# Fitting a minibinder to a putative pre-16S rRNA nuclease

The site on this bacterial putative pre-16S rRNA nuclease mixes leucine, isoleucine and methionine with glutamines and charges of both signs. An 86-residue minibinder had to cover the greasy patches without stranding the polar groups between them. Every structure and binding outcome described here was computed, not measured.

Target sequence: MERILGIDVGDKRIGVAVTDPLQITAQGVMTLKRKTRDDDLEAFRDLIARYEIKKVVAGLPLNMDGSESAQTRKTINFCQFIKKRLKIEIIYIDERLTSSWSEKVLIEGNVSRENRKDYIDMLAAQMILQSYMDRAVK

Starting binder: SEEERQEILFYRIKKLMDEFRDLLAEKMKGKRKREFDEEEREQLEMWKELMGKVFKLLSSPDPSEESFERIIEELERAIEEIREQQ

Predicted complex (target, then binder):
């Protein structure tokens, strides 16, 4: 069974998780520290090749009322960029439907320690991917 | 120092999270989600719950050592239970 990649797109960092080969659990893989658009593309090319990915699930950071925010547009723009260049399928999942969204709202006060930020971002991607798998079985 | 102790506890949490996930994946190998018995469903739900608790802990502004230790204890208990079932 092919693996699915889950991502949490941010301005400075992208959390990355992958499913096990049976698509039961999600595992955090890394947090990509964003550089240029081309550097980010090459990092994703490597991830897609390494895990033989054909489908990427991305969290969609909507406003509470379901309207698009600036971050929503940035996420879509990045995902469309990699979709076109790497010829992969992109599935968006509404982050309001994931447990990671409520905690992200609570941490806007810059309360996370620097050494934990990478792990937090990986967990967010992991939770996004797990939510996708839970909904897909319904 | 307190910061150094929290780093040790944080590292422990990461190791336990990996261990629990690996045990679940191995236990559920070769099964579809519909084939899970009640125990396996409960263990998967516990994994999802612990992911959320760890996320909340690490995102908190000034988590106490006790908060780290409680999560570690929950993780250790969950791992022990799945190992006893194998």
């Amino acid at each position: 069974m092919e693996r699915i990649l889950g991502i949490d797109v941010g301005d400075k960092r992208i959390g990355v998780a992958v499913t096990d080969p049976l698509q039961i659990t999600a595992q955090g893989v890394m947090t990509l520290k964003r550089k240029t658009r081309d550097d980010d593309l090459e990092a994703f090319r490597d991830l897609i090749a390494r895990y033989e990915i054909k489908k990427v699930v991305a969290g969609l950071p909507l406003n509470m009322d379901g309207s698009e925010s600036a971050q929503t547009r940035k996420t879509i723009n990045f995902c469309q960029f990699i979709k076109k260049r790497l010829k992969i399928e992109i599935i968006y999942i509404d982050e309001r439907l994931t447990s990671s969204w409520s905690e992200k709202v609570l941490i806007e006060g810059n309360v996370s320690r620097e050494n934990r930020k990478d792990y937090i971002d990986m967990l967010a991607a992991q939770m996004i991917l797990q939510s996708y798998m839970d909904r897909a079985v319904k | 120092s307190e910061e150094e102790r929290q780093e040790i506890l944080f590292y422990r949490i990461k190791k336990l999270m990996d261990e629990f996930r690996d045990l679940l994946a191995e236990k559920m190998k070769g099964k579809r989600k519909r084939e899970f018995d009640e125990e396996e469903r409960e263990q998967l739900e516990m994994w999802k719950e612990l992911m959320g608790k760890v996320f909340k802990l690490l995102s908190s502004p000034d988590p106490s050592e006790e908060s780290f230790e409680r999560i570690i204890e929950e993780l250790e208990r969950a791992i022990e239970e799945i190992r006893e079932q194998q």

Each mutant was compared with the parent sequence, the best design up to that point. Edits always refer to the binder.

## 1. R21F and L58F

After R21F and L58F, predicted affinity was far lower, with no reliable docking. In helix 1, R21 had hydrogen-bonded to target Q27, which a phenylalanine side chain cannot do. In helix 2, L58 had rested on target Y119 and I120, where a ring may not fit. Either edit could have been responsible.

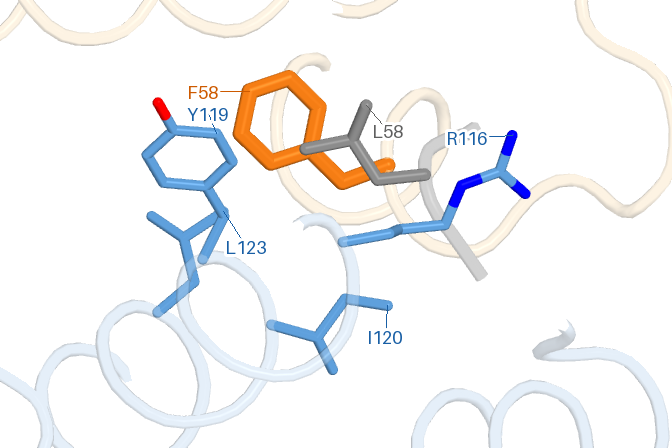
L58F near target R116, Y119, I120 and L123, with the old side chain gray, the new one orange and target residues blue. These views use one predicted model apiece and draw its polar contacts as dashes; the text counts only contacts that most of the models share.

## 2. F10E, G52Y and F55D

Modelled affinity after F10E, G52Y and F55D stood far below that of the parent sequence, and the pose was uncertain. F10 had lain against target R116 and Y119, and F55 among target I120, L123, A124 and M127. Carboxylates would be costly to bury there, and tyrosine might crowd the spot where G52 had grazed target M127.

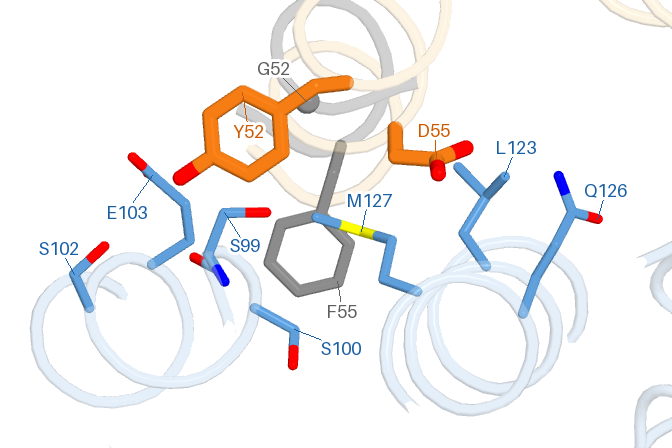
F55D and G52Y, overlaid on the parent pose, near target E103, L123 and M127.

## 3. A25L, L44F and G52S

The computed outcome of A25L, L44F and G52S was positive for binding. A25 in helix 1 and L44 in helix 2 had only brushed the target. Now L25 reached target D20 and T25, and F44 settled against target I24, while S52 made only glancing contact. The larger hydrophobic side chains plausibly filled spare room. All three edits were carried forward.

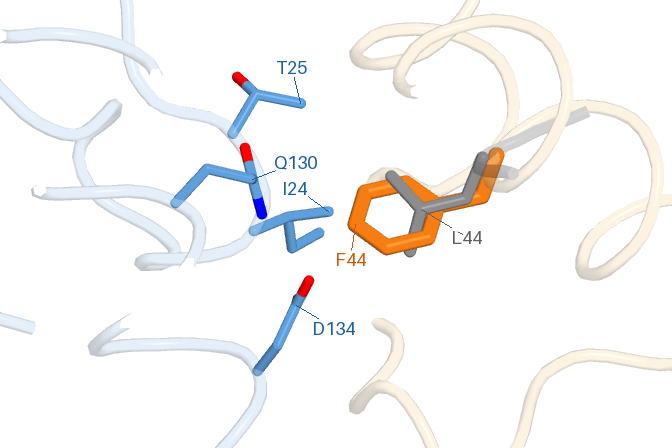
L44F beside target I24, T25, Q130 and D134.

## 4. K14M, K33E and F55Y

The K14M, K33E, F55Y mutant was predicted to engage the target less strongly than the parent sequence. Reversing the charge at loop position 33 removed a salt bridge to target D134, a likely cost. M14 still lay on target Y119, and Y55 kept the phenylalanine's contacts except target K104, though its hydroxyl may have suited that greasy patch poorly.

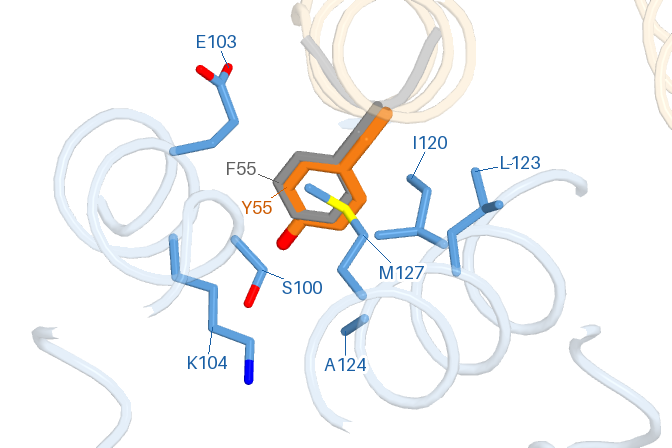
F55Y among target E103, I120, L123, A124 and M127.

## 5. E7D, K33R and M51I

With E7D, K33R and M51I, the modelled binder seemed stronger. D7 retained the links to target N115 and R116 and added a salt bridge to target R113. R33 kept the bridge to target D134 while lying against target I24 and V137, as a broad guanidinium group can. I51 kept target M127 but gave up Q126 and Q130. The contributions could not be separated, and all three edits joined the parent sequence.

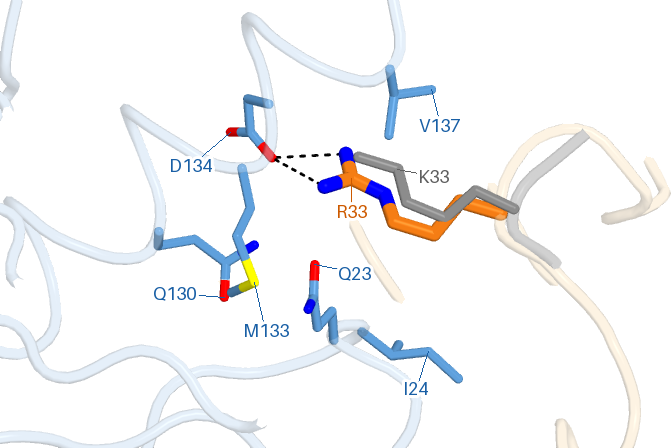
K33R near target I24, D134 and V137.

## 6. R21A, F44D and V54Y

Predicted binding with R21A, F44D and V54Y was much worse, and no convincing complex formed. Alanine could not replace the hydrogen bond from R21 to target Q27. Aspartate put a charge where F44 had covered target I24, and tyrosine may have been too bulky where V54 met target L123.

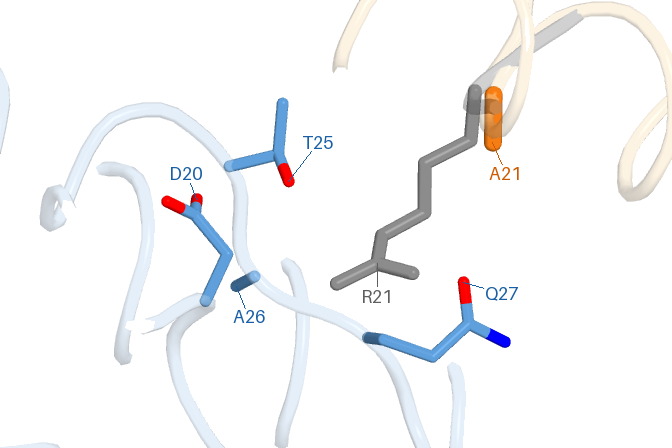
R21A, overlaid on the parent pose, near target D20, T25 and Q27.

## 7. E3D, K14V and F44H

After E3D, K14V and F44H, predicted affinity was about the same. D3 preserved the salt bridge to target R113, and V14 took over the lysine's contact with target Y119. H44 traded packing against target I24 for a hydrogen bond to its backbone, perhaps an even exchange. The edits were not retained.

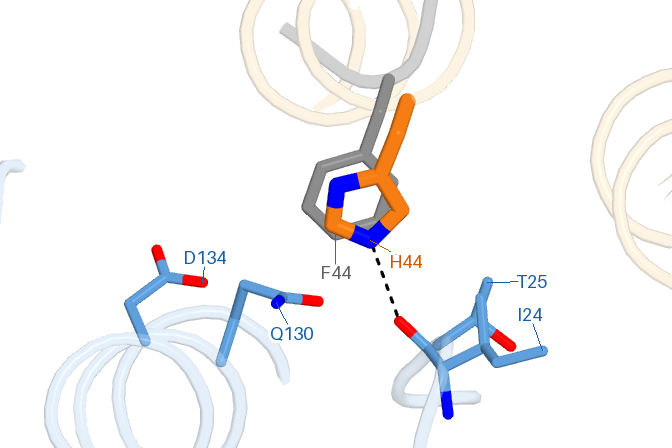
F44H beside target I24 and T25.

## 8. R21Q, L25H and F55V

Computed affinity after R21Q, L25H and F55V stood below that of the parent sequence. Of the phenylalanine's many partners, V55 reached only target L123. H25 kept target D20 but lost I24 and T25, while Q21 moved its hydrogen bond from target Q27 to Q126. Thinner hydrophobic coverage was a likely cause.

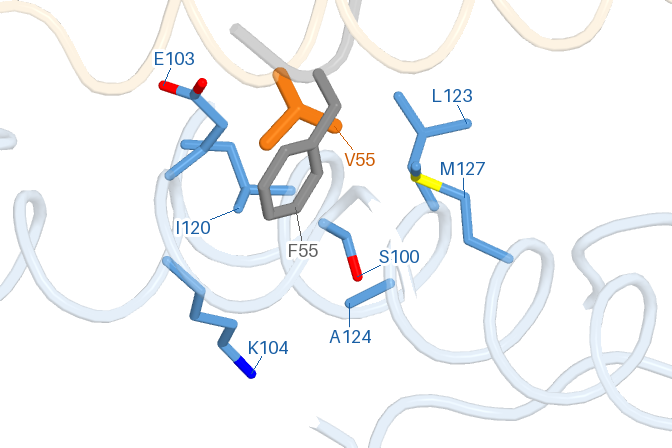
F55V facing target I120, L123, A124 and M127.

## 9. R21T, R33L and F55A

The modelled outcome of R21T, R33L and F55A was strongly negative for binding. T21 touched target Q27 without the hydrogen bond, L33 kept target V137 but lost the D134 salt bridge, and A55 met only target L123. Three separate parts of the interface had lost contacts at once.

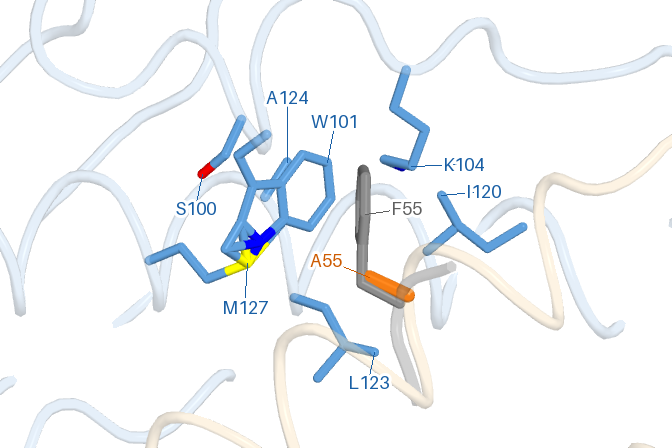
F55A facing target K104, I120, L123 and M127.

## 10. D7A, F10L and F68I

The D7A, F10L, F68I mutant was expected to bind less strongly than the parent sequence. A7 lost the aspartate's links to target R113, N115 and R116, and L10 kept R116 but no longer reached target Y119. In helix 3, F68 had scarcely touched the target and I68 made no lasting contact. New hydrogen bonds from the binder's backbone to target R116 apparently did not compensate.

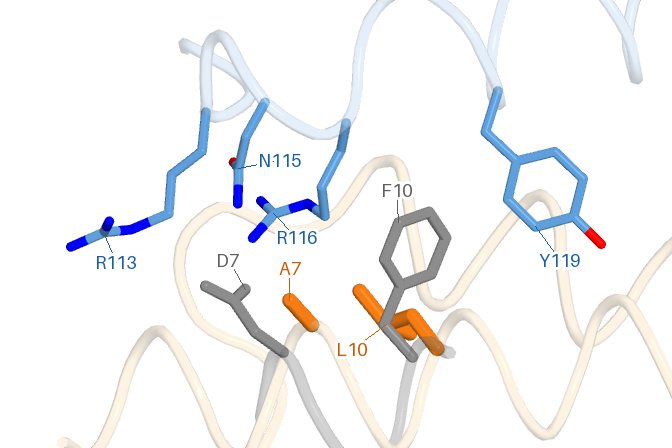
F10L and D7A near target R113, N115, R116 and Y119.

## 11. R34G and V54S

With R34G and V54S, the binder appeared stronger in the model. Local contacts did not explain this: loop position 34 had no steady partner before or after, and S54 gave up the valine's contact with target L123. Elsewhere, F10 moved onto L123, and K14 left target Y119 to lie against target M122 and hydrogen-bond to the backbone of target G28. Helix 1 may have settled into a better position. Both edits were carried forward.

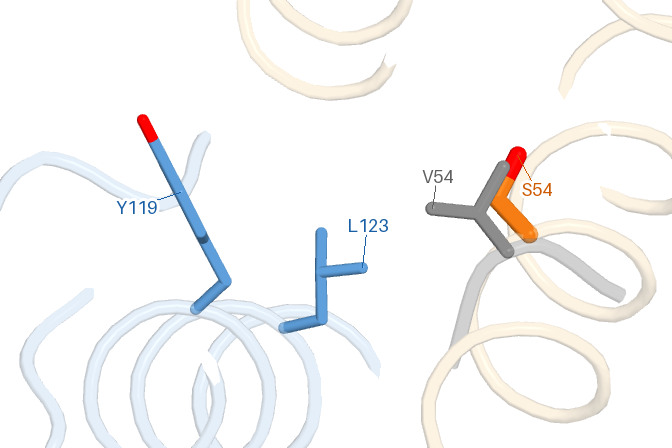
V54S beside target Y119 and L123.

## 12. I51H and S54L

Computed binding with I51H and S54L was much worse than for the parent sequence. H51 exchanged packing on target M127 for a hydrogen bond to target Q126. L54 gained target Y119 and L123, but F10 lost L123 and K14 lost its bond to target G28. Bulk at 54 may have displaced helix 1, although the histidine could also have been at fault.

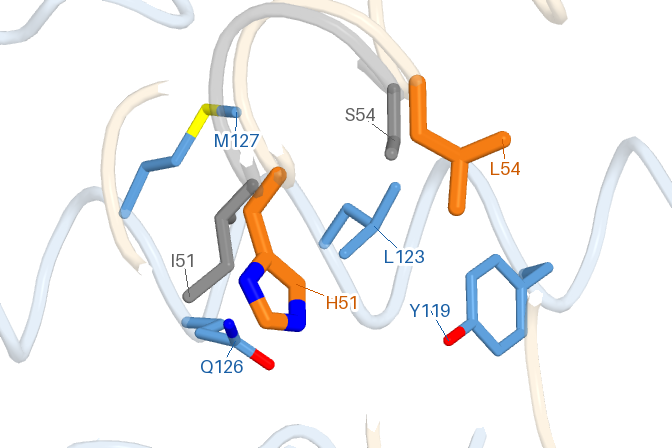
I51H and S54L near target Y119, L123, Q126 and M127.

## 13. K14I, F55A and E84A

After K14I, F55A and E84A, predicted affinity was far lower. I14, with no amine to offer target G28, lay on target Y119 instead. A55 only skimmed target L123 and M127, leaving the ring's patch largely uncovered. Position 84, in helix 3, stayed clear of the target.

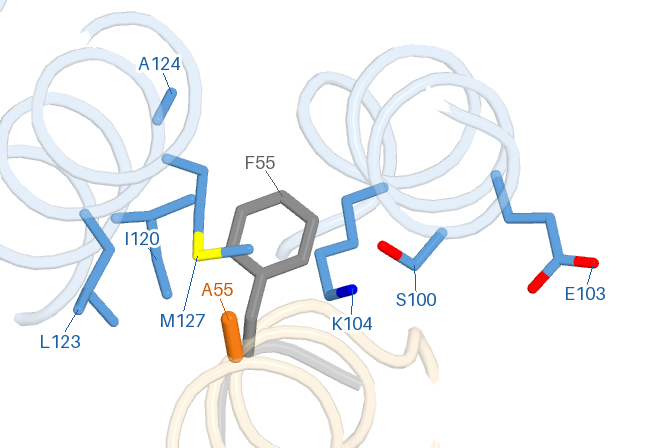
F55A opposite target I120, L123, A124 and M127.

## 14. R21L and K31R

Modelled affinity after R21L and K31R stood far below that of the parent sequence, with no dependable pose. Despite the nearby positive charge of target R3, R21 had hydrogen-bonded to target T25 and Q27, which leucine's side chain cannot do. Since K31R was a conservative edit at a loop position that merely grazed target I24, R21L was the likelier cause.

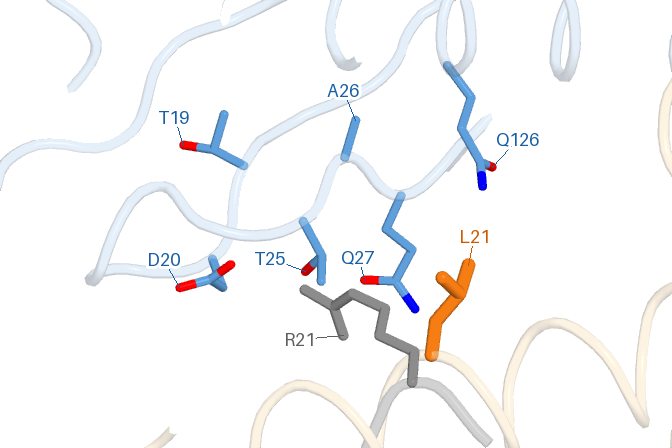
R21L, overlaid on the parent pose, near target T25, Q27 and Q126.

## 15. I8A, K14I and F68Y

The computed outcome of I8A, K14I and F68Y was negative for binding. I14 again gave up target G28 and M122 for Y119, and F10 left target L123. Y68 gained a hydrogen bond to target R116, apparently too little to compensate. Position 8 had no steady target contact in either form.

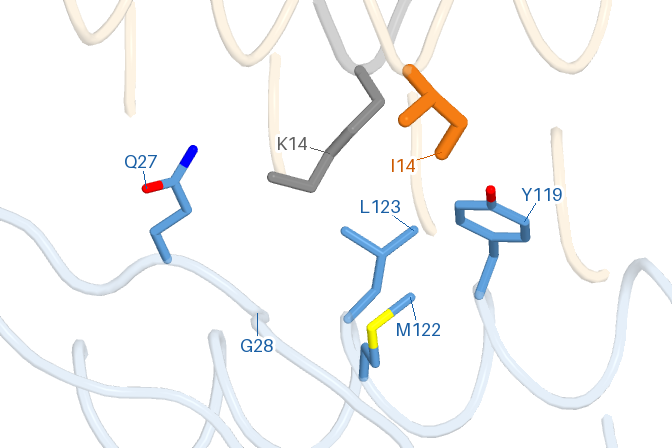
K14I near target G28, Y119 and M122.

## 16. K14P, W47F and Q85S

The K14P, W47F, Q85S mutant was predicted to engage the target far less strongly than the parent sequence. Proline lost the bond to target G28 and probably strained helix 1. F47, in helix 2, kept the tryptophan's contact with target T25, and position 85 remained off the interface.

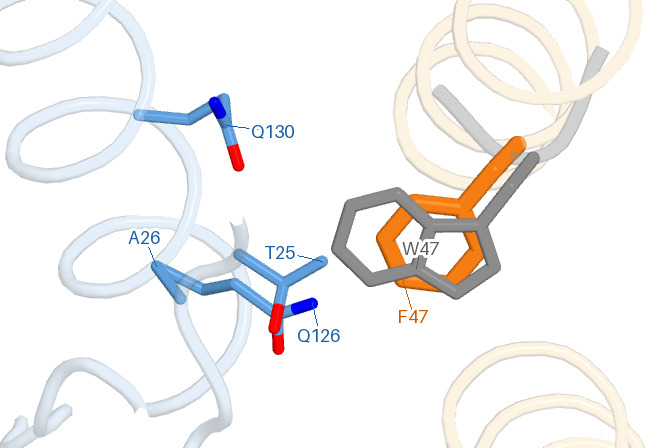
W47F near target T25, Q126 and Q130.

## 17. R33M and K48R

With R33M and K48R, the modelled binder seemed much weaker, and its placement was uncertain. R33 and K48 had both formed salt bridges to target D134. Methionine removed one charge, while arginine at 48, though still positive, may have fitted differently against target Q130.

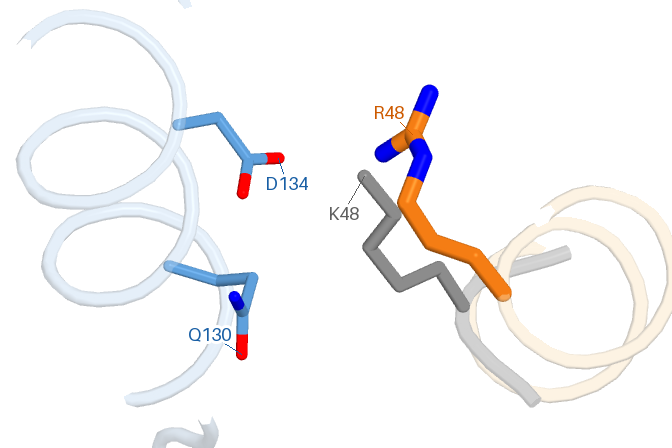
K48R, overlaid on the parent pose, near target Q130 and D134.

## What this target wants from a binder

The best design was mutant 11, carrying E7D, A25L, K33R, R34G, L44F, M51I, G52S and V54S. Its modelled interface was confident, and its predicted binding far better than at the start.

Final binder: SEEERQDILFYRIKKLMDEFRDLLLEKMKGKRRGEFDEEEREQFEMWKELISKSFKLLSSPDPSEESFERIIEELERAIEEIREQQ

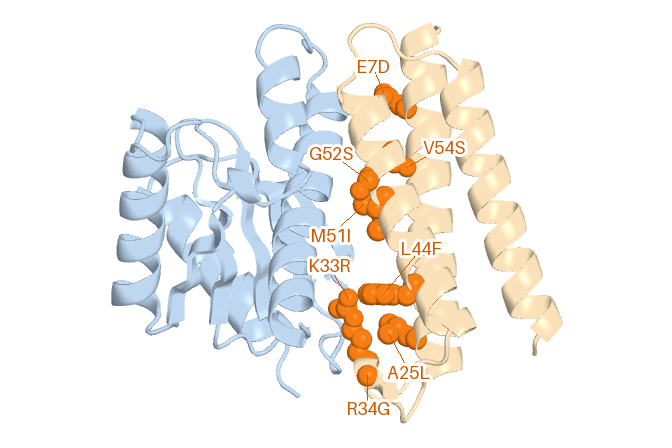
The final complex, with the target pale blue, the binder pale orange and side chains that differ from the start as orange spheres.

Because edits always came in groups, individual preferences remained inferences. The predictions favored phenylalanine at binder position 55 against target I120, L123, A124 and M127, flanked by F10, I51 and L58. They also favored L25 and F44 over target I24, although histidine at 44 appeared tolerable.

Around that packing, they favored acids at binder positions 3 and 7 facing target R113, arginine at 21 for target T25 and Q27, and R33 with K48 at target D134. Lysine at 14 seemed replaceable early on, but was preferred once it reached target G28, an arrangement seen with a small serine at 54.

The predictions argued against shrinking or charging position 55, replacing R21, removing the positive charge at 33, adding bulk at 54, and placing proline within helix 1.